Mutations at the interface of a nanobody and a GIY-YIG nuclease family protein

A site built from strands and helices poses a mixed chemical problem. A binder has to cover nonpolar side chains while supplying partners for the polar groups that it cuts off from water. Here such a site belonged to a GIY-YIG nuclease family protein from the Bacteroidota/Chlorobiota group, and the binder was a nanobody. Nothing was measured experimentally: all structures and binding effects were computational predictions.

Target sequence, possibly one domain of the protein: MDVQYYTYILKSTKDGKYYYGHSKDLTKRLKEHNAGKVRSTKGRRPFVILYSETFTSKSEAYKREIYFKSIEGYNYLRENRII

Starting nanobody: EVQLVESGGGVVQPGGSLRLSCAASGFTIGDYIMYWYRQAAGIERELIASIQIDGLIVYVKSVKGRFTISRDNSENTMYLQMNSLRAEDTGLYYCAKALVRRVSGRTRTNASPAYWGQGTLVTVSS

Predicted starting complex, target first:
């Protein structure tokens, strides 16, 4: 199947900190962030992709994003040297 | 084995131009997120430009409009064209490759810069 959902981590080139999200189209979403179309990230531009995972359902991609924002997710990301 | 070899550095006057090359072996350069970083003396390496997924290009503010990143997949080489060079552009320039694109059990992209060349020195002085 060609339908993919992404859970992603962006790294701000301005502040070195991260942004977590999910999307059906990672490239388009990165373009939107870097074009200033997302209010929460507009001042932290530009971003690069740091990490992503793909899923076949939006629900699972969302759950993974929530996991990454949790204490357990932070520990996973640090232990695997993703962040 | 992955190797990256930078070249094209040199001494140039302010306002001048240089073109850096990053020759890759052990992987197909078009399959990965690729980076240009630079490091001035006493400072951490800083990202200056990147080719992201699907060829989307990102520049940091300090070089946007002056530097152009590109790649030639048939030569397995990435380039950085540097125009309007300034003294603050002096430093050791590195190309870097993202760590992995896929991890077992689930498709993953890990874009952390993990493989580095030895660097090529750019000196901008009058």

Residues were numbered sequentially along each chain, without an antibody scheme. In the starting model, two of the nanobody's three binding loops made most of the contacts. CDR2 lay against the target helix bearing Leu26 to Lys31 and against nearby Val48 and Ile49, while CDR3 ran along the target strand from Leu50 to Thr54. Each variant was made from the running best and compared with it.

1. Mutating binder Asp54 to Ile, in CDR2, was predicted to destabilize the complex. The aspartate had rested against target Thr27 and hydrogen-bonded to it, whereas the isoleucine variant could not be placed reliably on the target. An isoleucine side chain cannot form hydrogen bonds, so loss of that polar contact was a plausible cause. The starting design remained the running best.

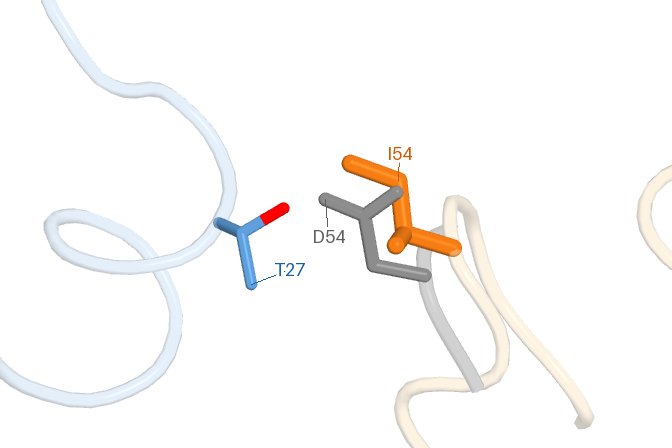
Binder Asp54 to Ile beside target Thr27, with the old side chain gray, the new one orange and target residues blue, as in all close-ups. Here and below, any dashes link polar atoms that lie close in one sampled model; the text counts only contacts that most of the models share.

2. The CDR3 variant Ala111 to Ile underperformed the starting design in silico. Alanine had touched target Leu50 and shared a backbone hydrogen bond with it; with isoleucine, the binding geometry was uncertain. A larger, branched side chain may have crowded the close approach of the two backbones. Alanine was kept.

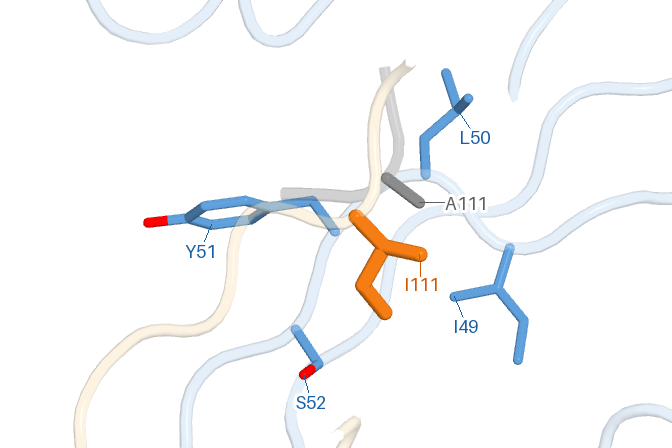
Binder Ala111 to Ile, with target Ile49, Leu50, Tyr51 and Ser52.

3. Changing binder Asp54 to Glu was predicted to stabilize the complex. Glutamate preserved both the packing and the hydrogen bond with target Thr27, while elsewhere binder Arg108 lost its hydrogen bond to target Tyr51. The extra methylene may have let the carboxylate reach its partner more comfortably, but the contacts alone did not explain the gain. This variant became the running best.

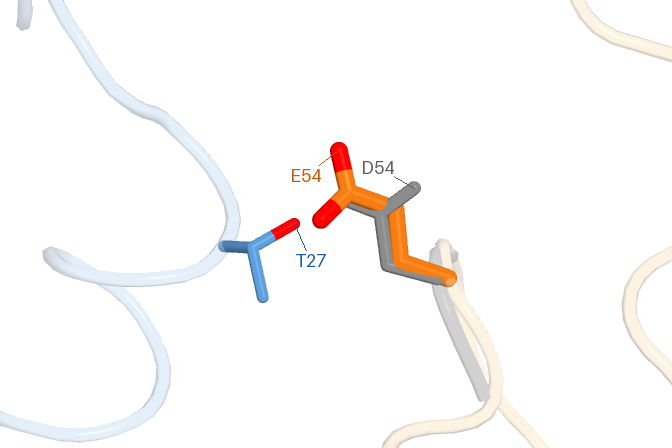
Binder Asp54 to Glu, next to target Thr27.

4. A variant combining Tyr35 to Val in CDR1, Ile53 to Trp in CDR2 and Ser112 to Leu in CDR3 underperformed the running best by a wide margin in silico. Binder Ile53 had nestled among target Leu26, Thr27 and Ile49. Tyr35 had only grazed target Ile49, and Ser112 had brushed target Leu50, Arg81 and Ile82. No dependable model of the new complex emerged. Tryptophan may have been too large for the isoleucine's space, but the three effects could not be separated, and none of the mutations was kept.

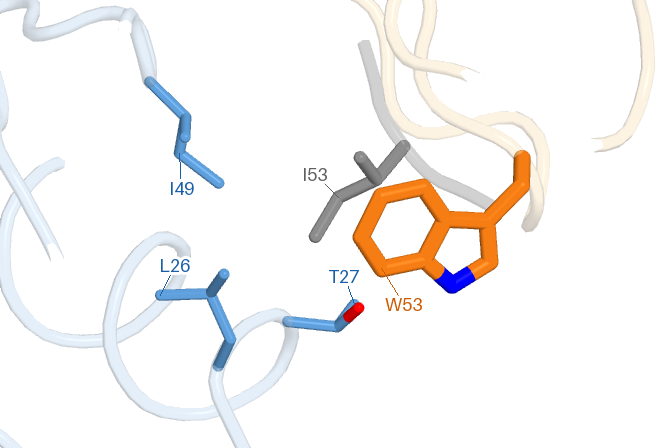
Binder Ile53 to Trp, with target Leu26, Thr27 and Ile49.

5. Together, Glu54 to Thr in CDR2 and Arg102 to Leu and Thr107 to Tyr in CDR3 were predicted to destabilize the complex greatly. Glu54 had hydrogen-bonded to target Thr27, and the backbone of Thr107 to target Thr54, while Arg102 had no lasting contact. The variant's position on the target was unresolved. Since two contact points had changed at once, this result alone implicated neither in particular. The set was dropped.

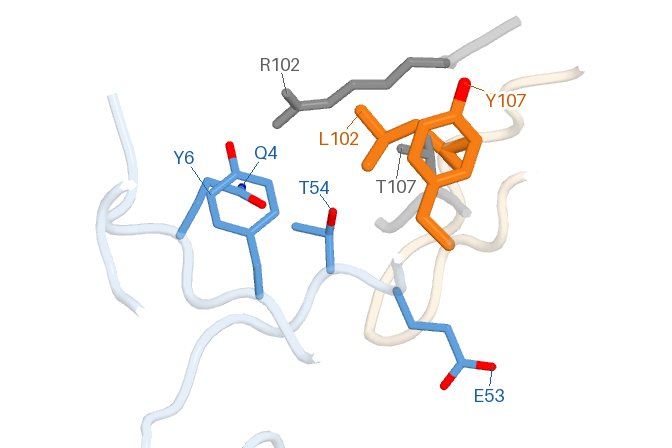
Binder Thr107 to Tyr and Arg102 to Leu, with target Gln4, Tyr6, Glu53 and Thr54.

6. With Val58 to Gln in CDR2, the nanobody markedly underperformed in silico. Valine had covered target Pro46 and Val48, and no trustworthy contacts could be assigned to its replacement. A longer side chain ending in an amide probably suited this nonpolar patch poorly, because burying an amide costs its hydrogen bonds with water. Valine stayed.

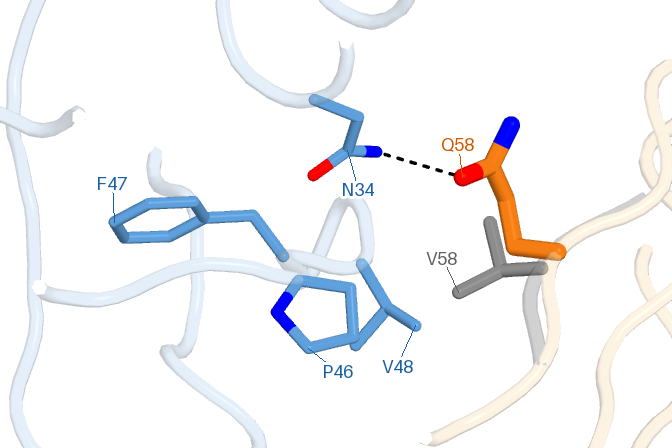
Binder Val58 to Gln, with target Asn34, Pro46, Phe47 and Val48.

7. The CDR2 mutation Gln52 to Tyr was predicted to destabilize the complex severely. Glutamine had done two jobs, lying against target Leu30 and Val48 and hydrogen-bonding to the backbone of target Ile49. The tyrosine variant had no well-defined binding mode. Its rigid ring probably could not bring a polar group to where the amide had been, and the running best was unchanged.

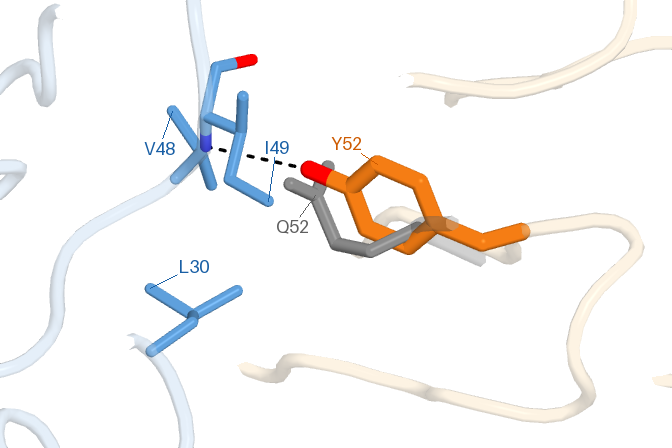
Binder Gln52 to Tyr, with target Leu30, Val48 and Ile49.

8. Leu56 to Trp, also in CDR2, strongly underperformed the running best in silico. Leucine had leaned on target Leu30 and Lys31. Tryptophan kept those contacts and reached target Asn34, and binder Ser112 gained a hydrogen bond to the backbone of target Ile82. These added contacts did not account for the loss, although the bulky indole may have fitted the helix awkwardly. Leucine was retained.

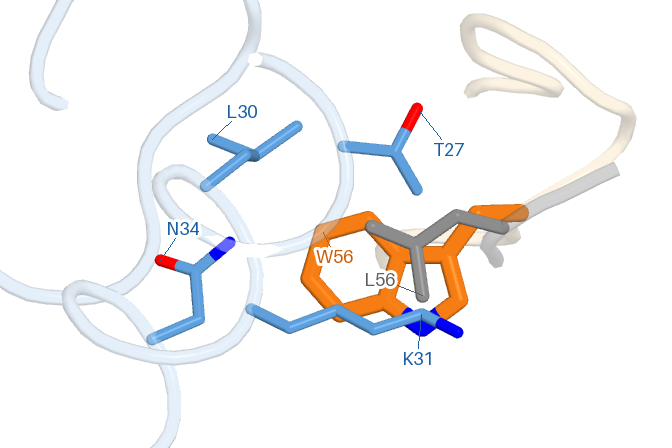
Binder Leu56 to Trp, with target Thr27, Leu30, Lys31 and Asn34.

9. For binder Gln52 to Phe, the prediction was a greatly destabilized complex. Phenylalanine could in principle cover target Leu30 and Val48, as glutamine had, but its ring offered no hydrogen bond to the backbone of target Ile49. The variant could not be positioned with confidence and was set aside. Along with the tyrosine result, this suggested that aromatic surface was no substitute for the amide.

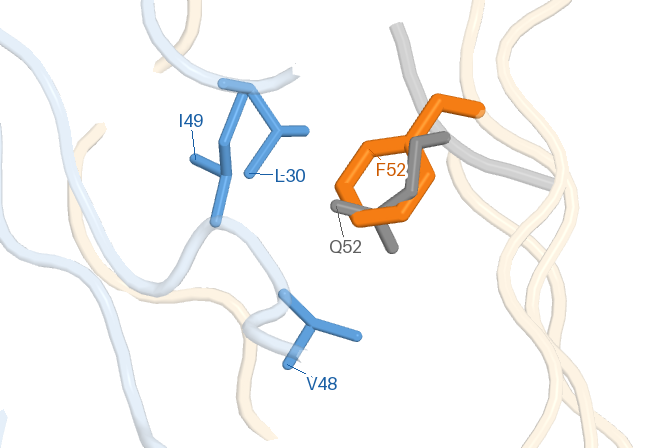
Binder Gln52 to Phe, laid onto the earlier design's pose, with target Leu30, Val48 and Ile49.

10. The CDR3 variant Arg108 to Thr performed about level with the running best in silico. Threonine touched target Tyr51 and Glu53, just as arginine had. Neither the length nor the positive charge of arginine therefore seemed essential here, despite the acidic neighbour. With no clear gain, the mutation was not carried forward.

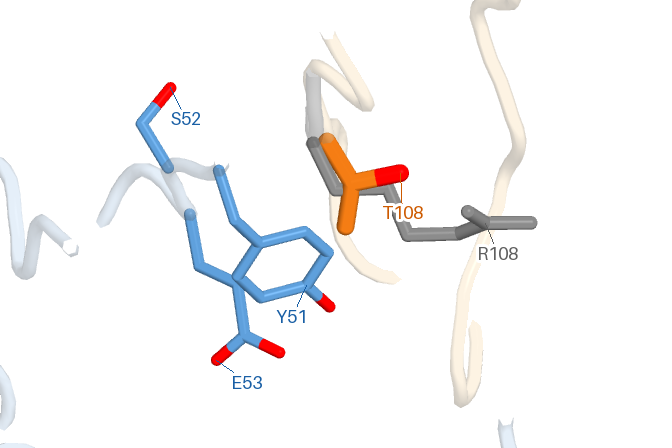
Binder Arg108 to Thr, with target Tyr51, Ser52 and Glu53.

11. On its own, binder Glu54 to Thr was predicted to destabilize the complex sharply. Glutamate's hydrogen bond and packing with target Thr27 gave way to an uncertain arrangement. Threonine can form hydrogen bonds, but like isoleucine it is uncharged and branches close to the backbone, so the position appeared to favor the shape or chemistry of a carboxylate. This mutation could have sufficed for the loss in variant 5, though that did not clear its companions. Glutamate stayed.

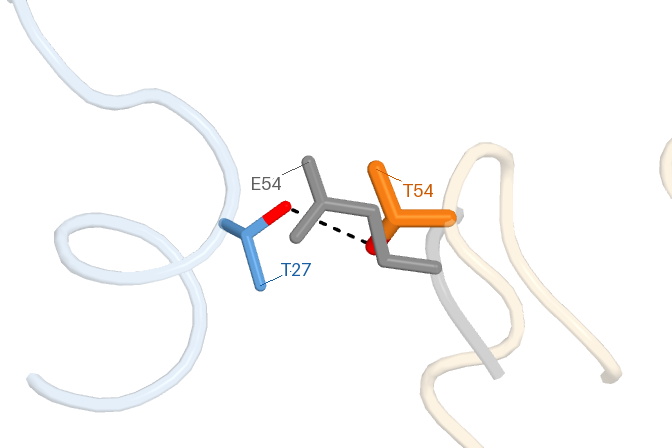
Binder Glu54 to Thr, next to target Thr27.

12. Combining Glu54 to Thr with the CDR3 mutations Asn110 to Phe and Ala111 to Met gave a nanobody that heavily underperformed in silico. The original residues had contacted target Thr27, Tyr51 and Leu50, respectively, and the new contacts could not be established. Because Glu54 to Thr was already very costly alone, the result said little about the two larger CDR3 side chains. All three mutations were discarded.

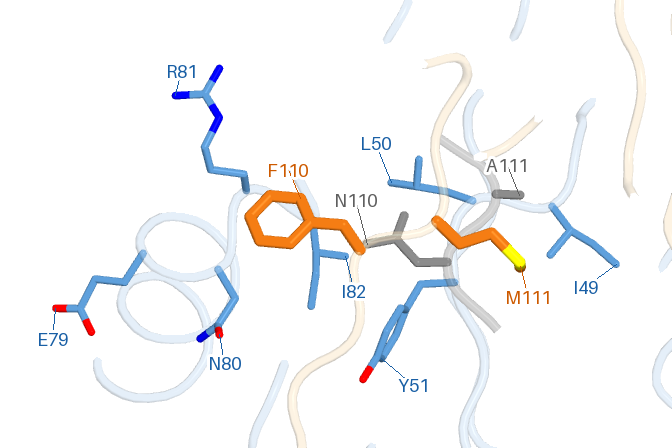
Binder Ala111 to Met and Asn110 to Phe, laid onto the earlier design's pose, with target Ile49 to Tyr51 and Glu79 to Ile82.

13. Binder Gln52 to Asp was predicted to leave the complex much less stable. Glutamine's contacts with target Leu30, Val48 and Ile49 had no reliable counterpart in the new model. Aspartate is shorter, cannot donate a hydrogen bond when ionized, and would bring a charge close to nonpolar side chains. Any of these could have mattered, and polarity alone seemed insufficient. Glutamine was kept.

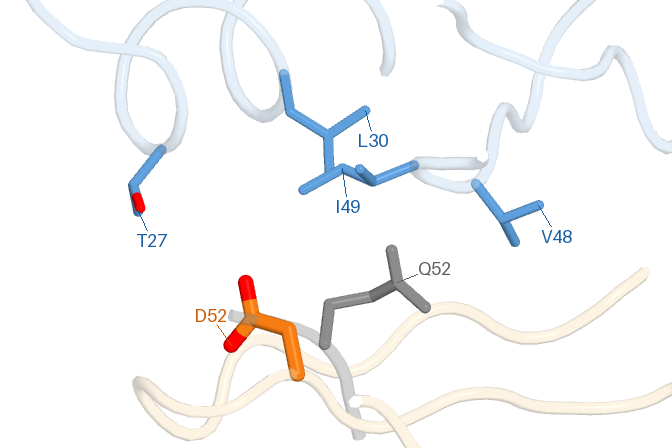
Binder Gln52 to Asp, with target Thr27, Leu30, Val48 and Ile49.

14. The CDR3 variant carrying Arg108 to Ile, Asn110 to Ser and Ala111 to Pro greatly underperformed in silico. Arg108 had lain against target Tyr51 and Glu53, Asn110 against Tyr51, and Ala111 had paired with the backbone of target Leu50. How the altered loop would sit was unclear. Proline lacks a backbone NH and restricts the chain, so it may have disrupted strand pairing, but its effect was not isolated. The running best stood.

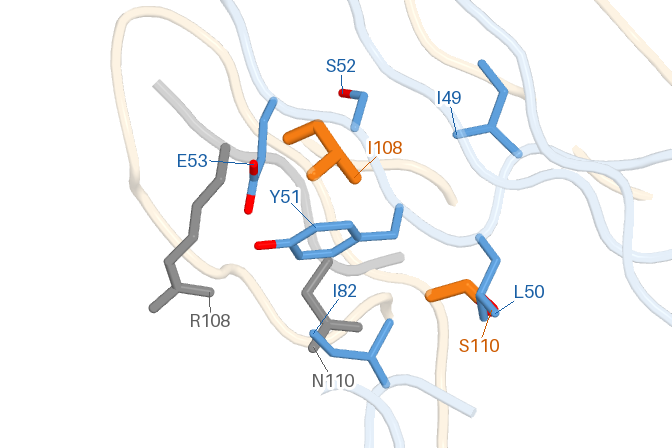
Binder Arg108 to Ile and Asn110 to Ser, laid onto the earlier design's pose, with target Ile49 through Glu53 and Ile82.

15. Mutating binder Val58 to Ala was predicted to destabilize the complex substantially. Valine had spanned target Pro46 and Val48, whereas the alanine variant found no convincing placement. A lone methyl group was probably too small to cover the patch. Together with the glutamine result, this pointed to a need for both nonpolar character and adequate size, and valine was retained.

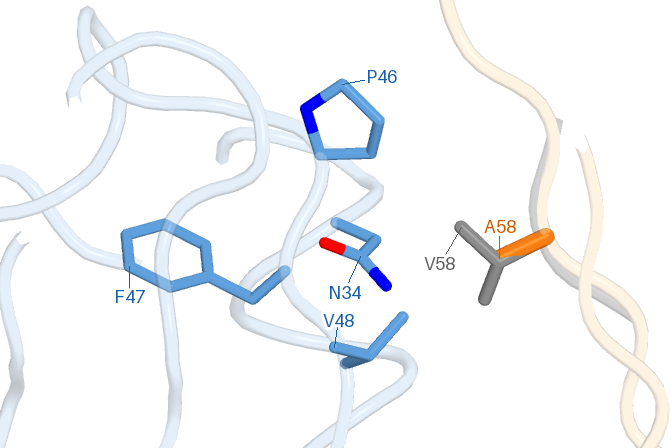
Binder Val58 to Ala, laid onto the earlier design's pose, with target Asn34, Pro46, Phe47 and Val48.

16. With binder Gln52 to Val, the design underperformed the running best by a large margin in silico. Valine might have suited target Leu30 and Val48 chemically, but it could not replace glutamine's hydrogen bond to the target Ile49 backbone, and the modelled complex was unreliable. Aromatic, acidic and small nonpolar replacements had all fared poorly, suggesting that glutamine's reach and amide worked together. The mutation was dropped.

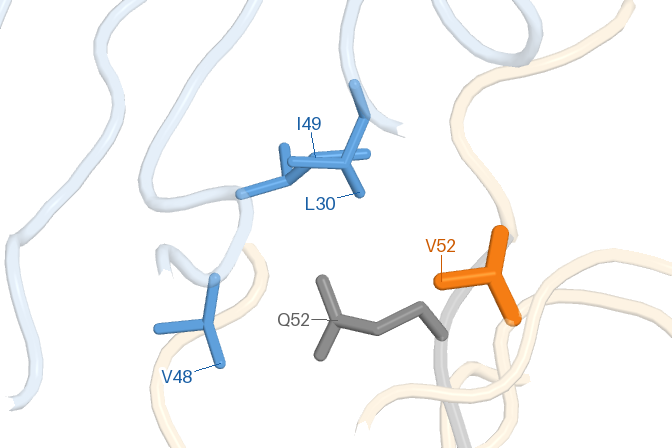
Binder Gln52 to Val, with target Leu30, Val48 and Ile49.

17. The CDR2 mutation Leu56 to Tyr was predicted to stabilize the complex greatly. Tyrosine preserved leucine's packing against target Leu30 and Lys31 and added a hydrogen bond to target Asn34. Tryptophan had also reached Asn34, but without bonding to it. The benefit therefore probably came from a narrower ring with a well-placed hydroxyl, rather than from bulk. This variant, carrying Glu54 and Tyr56, became the running best.

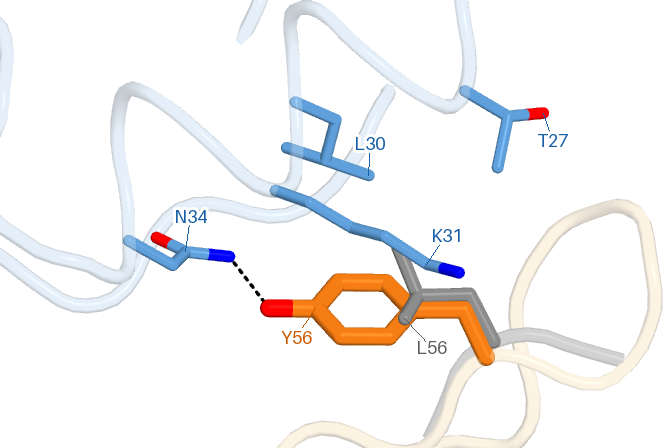
Binder Leu56 to Tyr, with target Thr27, Leu30, Lys31 and Asn34.

18. A variant combining Met34 to Leu in CDR1 with Leu99 to Arg and Arg108 to Ile in CDR3 outperformed the running best in silico. Binder positions 34 and 99 made no persistent target contact before or after. In the running best, Arg108 had touched and hydrogen-bonded to target Tyr51; isoleucine gave up that bond and lay against both Tyr51 and Glu53. Elsewhere, binder Ile33 gained contact with target Ile49, and binder Tyr35 bonded to that residue's backbone. Binder Arg106 exchanged a hydrogen bond from its own backbone to target Thr54 for one to the backbone of Thr54. The loops may have settled differently, but no single mutation could be credited. All three were carried forward.

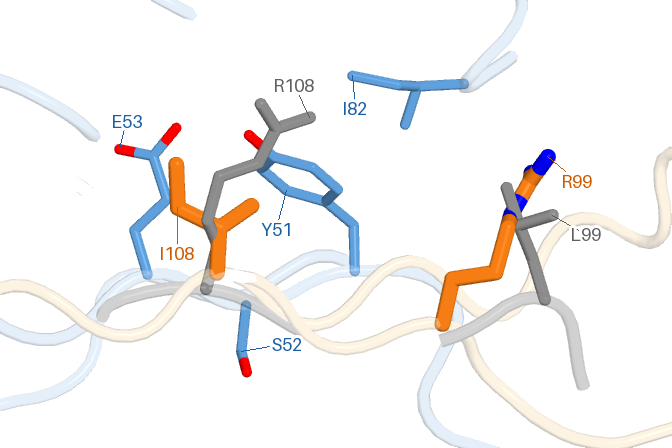
Binder Arg108 to Ile and Leu99 to Arg, with target Tyr51, Ser52, Glu53 and Ile82.

Variant 18 was the best design overall and far outperformed the start in silico, with a confidently predicted interface. It carried Met34 to Leu, Asp54 to Glu, Leu56 to Tyr, Leu99 to Arg and Arg108 to Ile.

Final nanobody: EVQLVESGGGVVQPGGSLRLSCAASGFTIGDYILYWYRQAAGIERELIASIQIEGYIVYVKSVKGRFTISRDNSENTMYLQMNSLRAEDTGLYYCAKARVRRVSGRTITNASPAYWGQGTLVTVSS

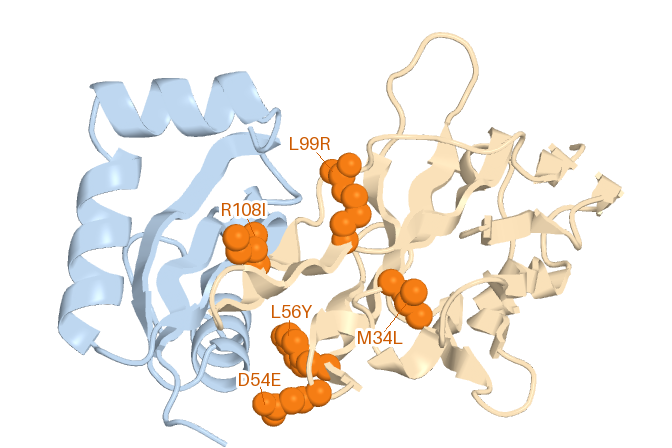
The whole final complex, with the target pale blue, the binder pale orange and the side chains that differ from the start as orange spheres.

For this target, the predictions favored a CDR2 that joined close packing to well-placed polar groups. That meant glutamine at binder position 52 for the target Ile49 backbone, tyrosine at 56 for target Leu30, Lys31 and Asn34, and a valine-sized nonpolar group at 58 for target Pro46 and Val48, with binder Ile53 against the helix. Binder position 54 did best with a carboxylate, preferably glutamate. Its hydrogen bond may not have been the whole reason, since in the final model it only touched target Thr27 and sat near the like-charged target Asp25.

In CDR3, the favored models paired the backbones of binder Thr107, Thr109 and Ala111 with target Thr54, Ser52 and Leu50, and the final one also had a salt bridge from binder Arg106 to target Glu53. Binder position 111 preferred small alanine to isoleucine, whereas 108 tolerated varied side chains. The predictions argued against replacing the amide at binder position 52, putting uncharged branched residues at 54 or tryptophan at 56, and making 58 smaller or polar.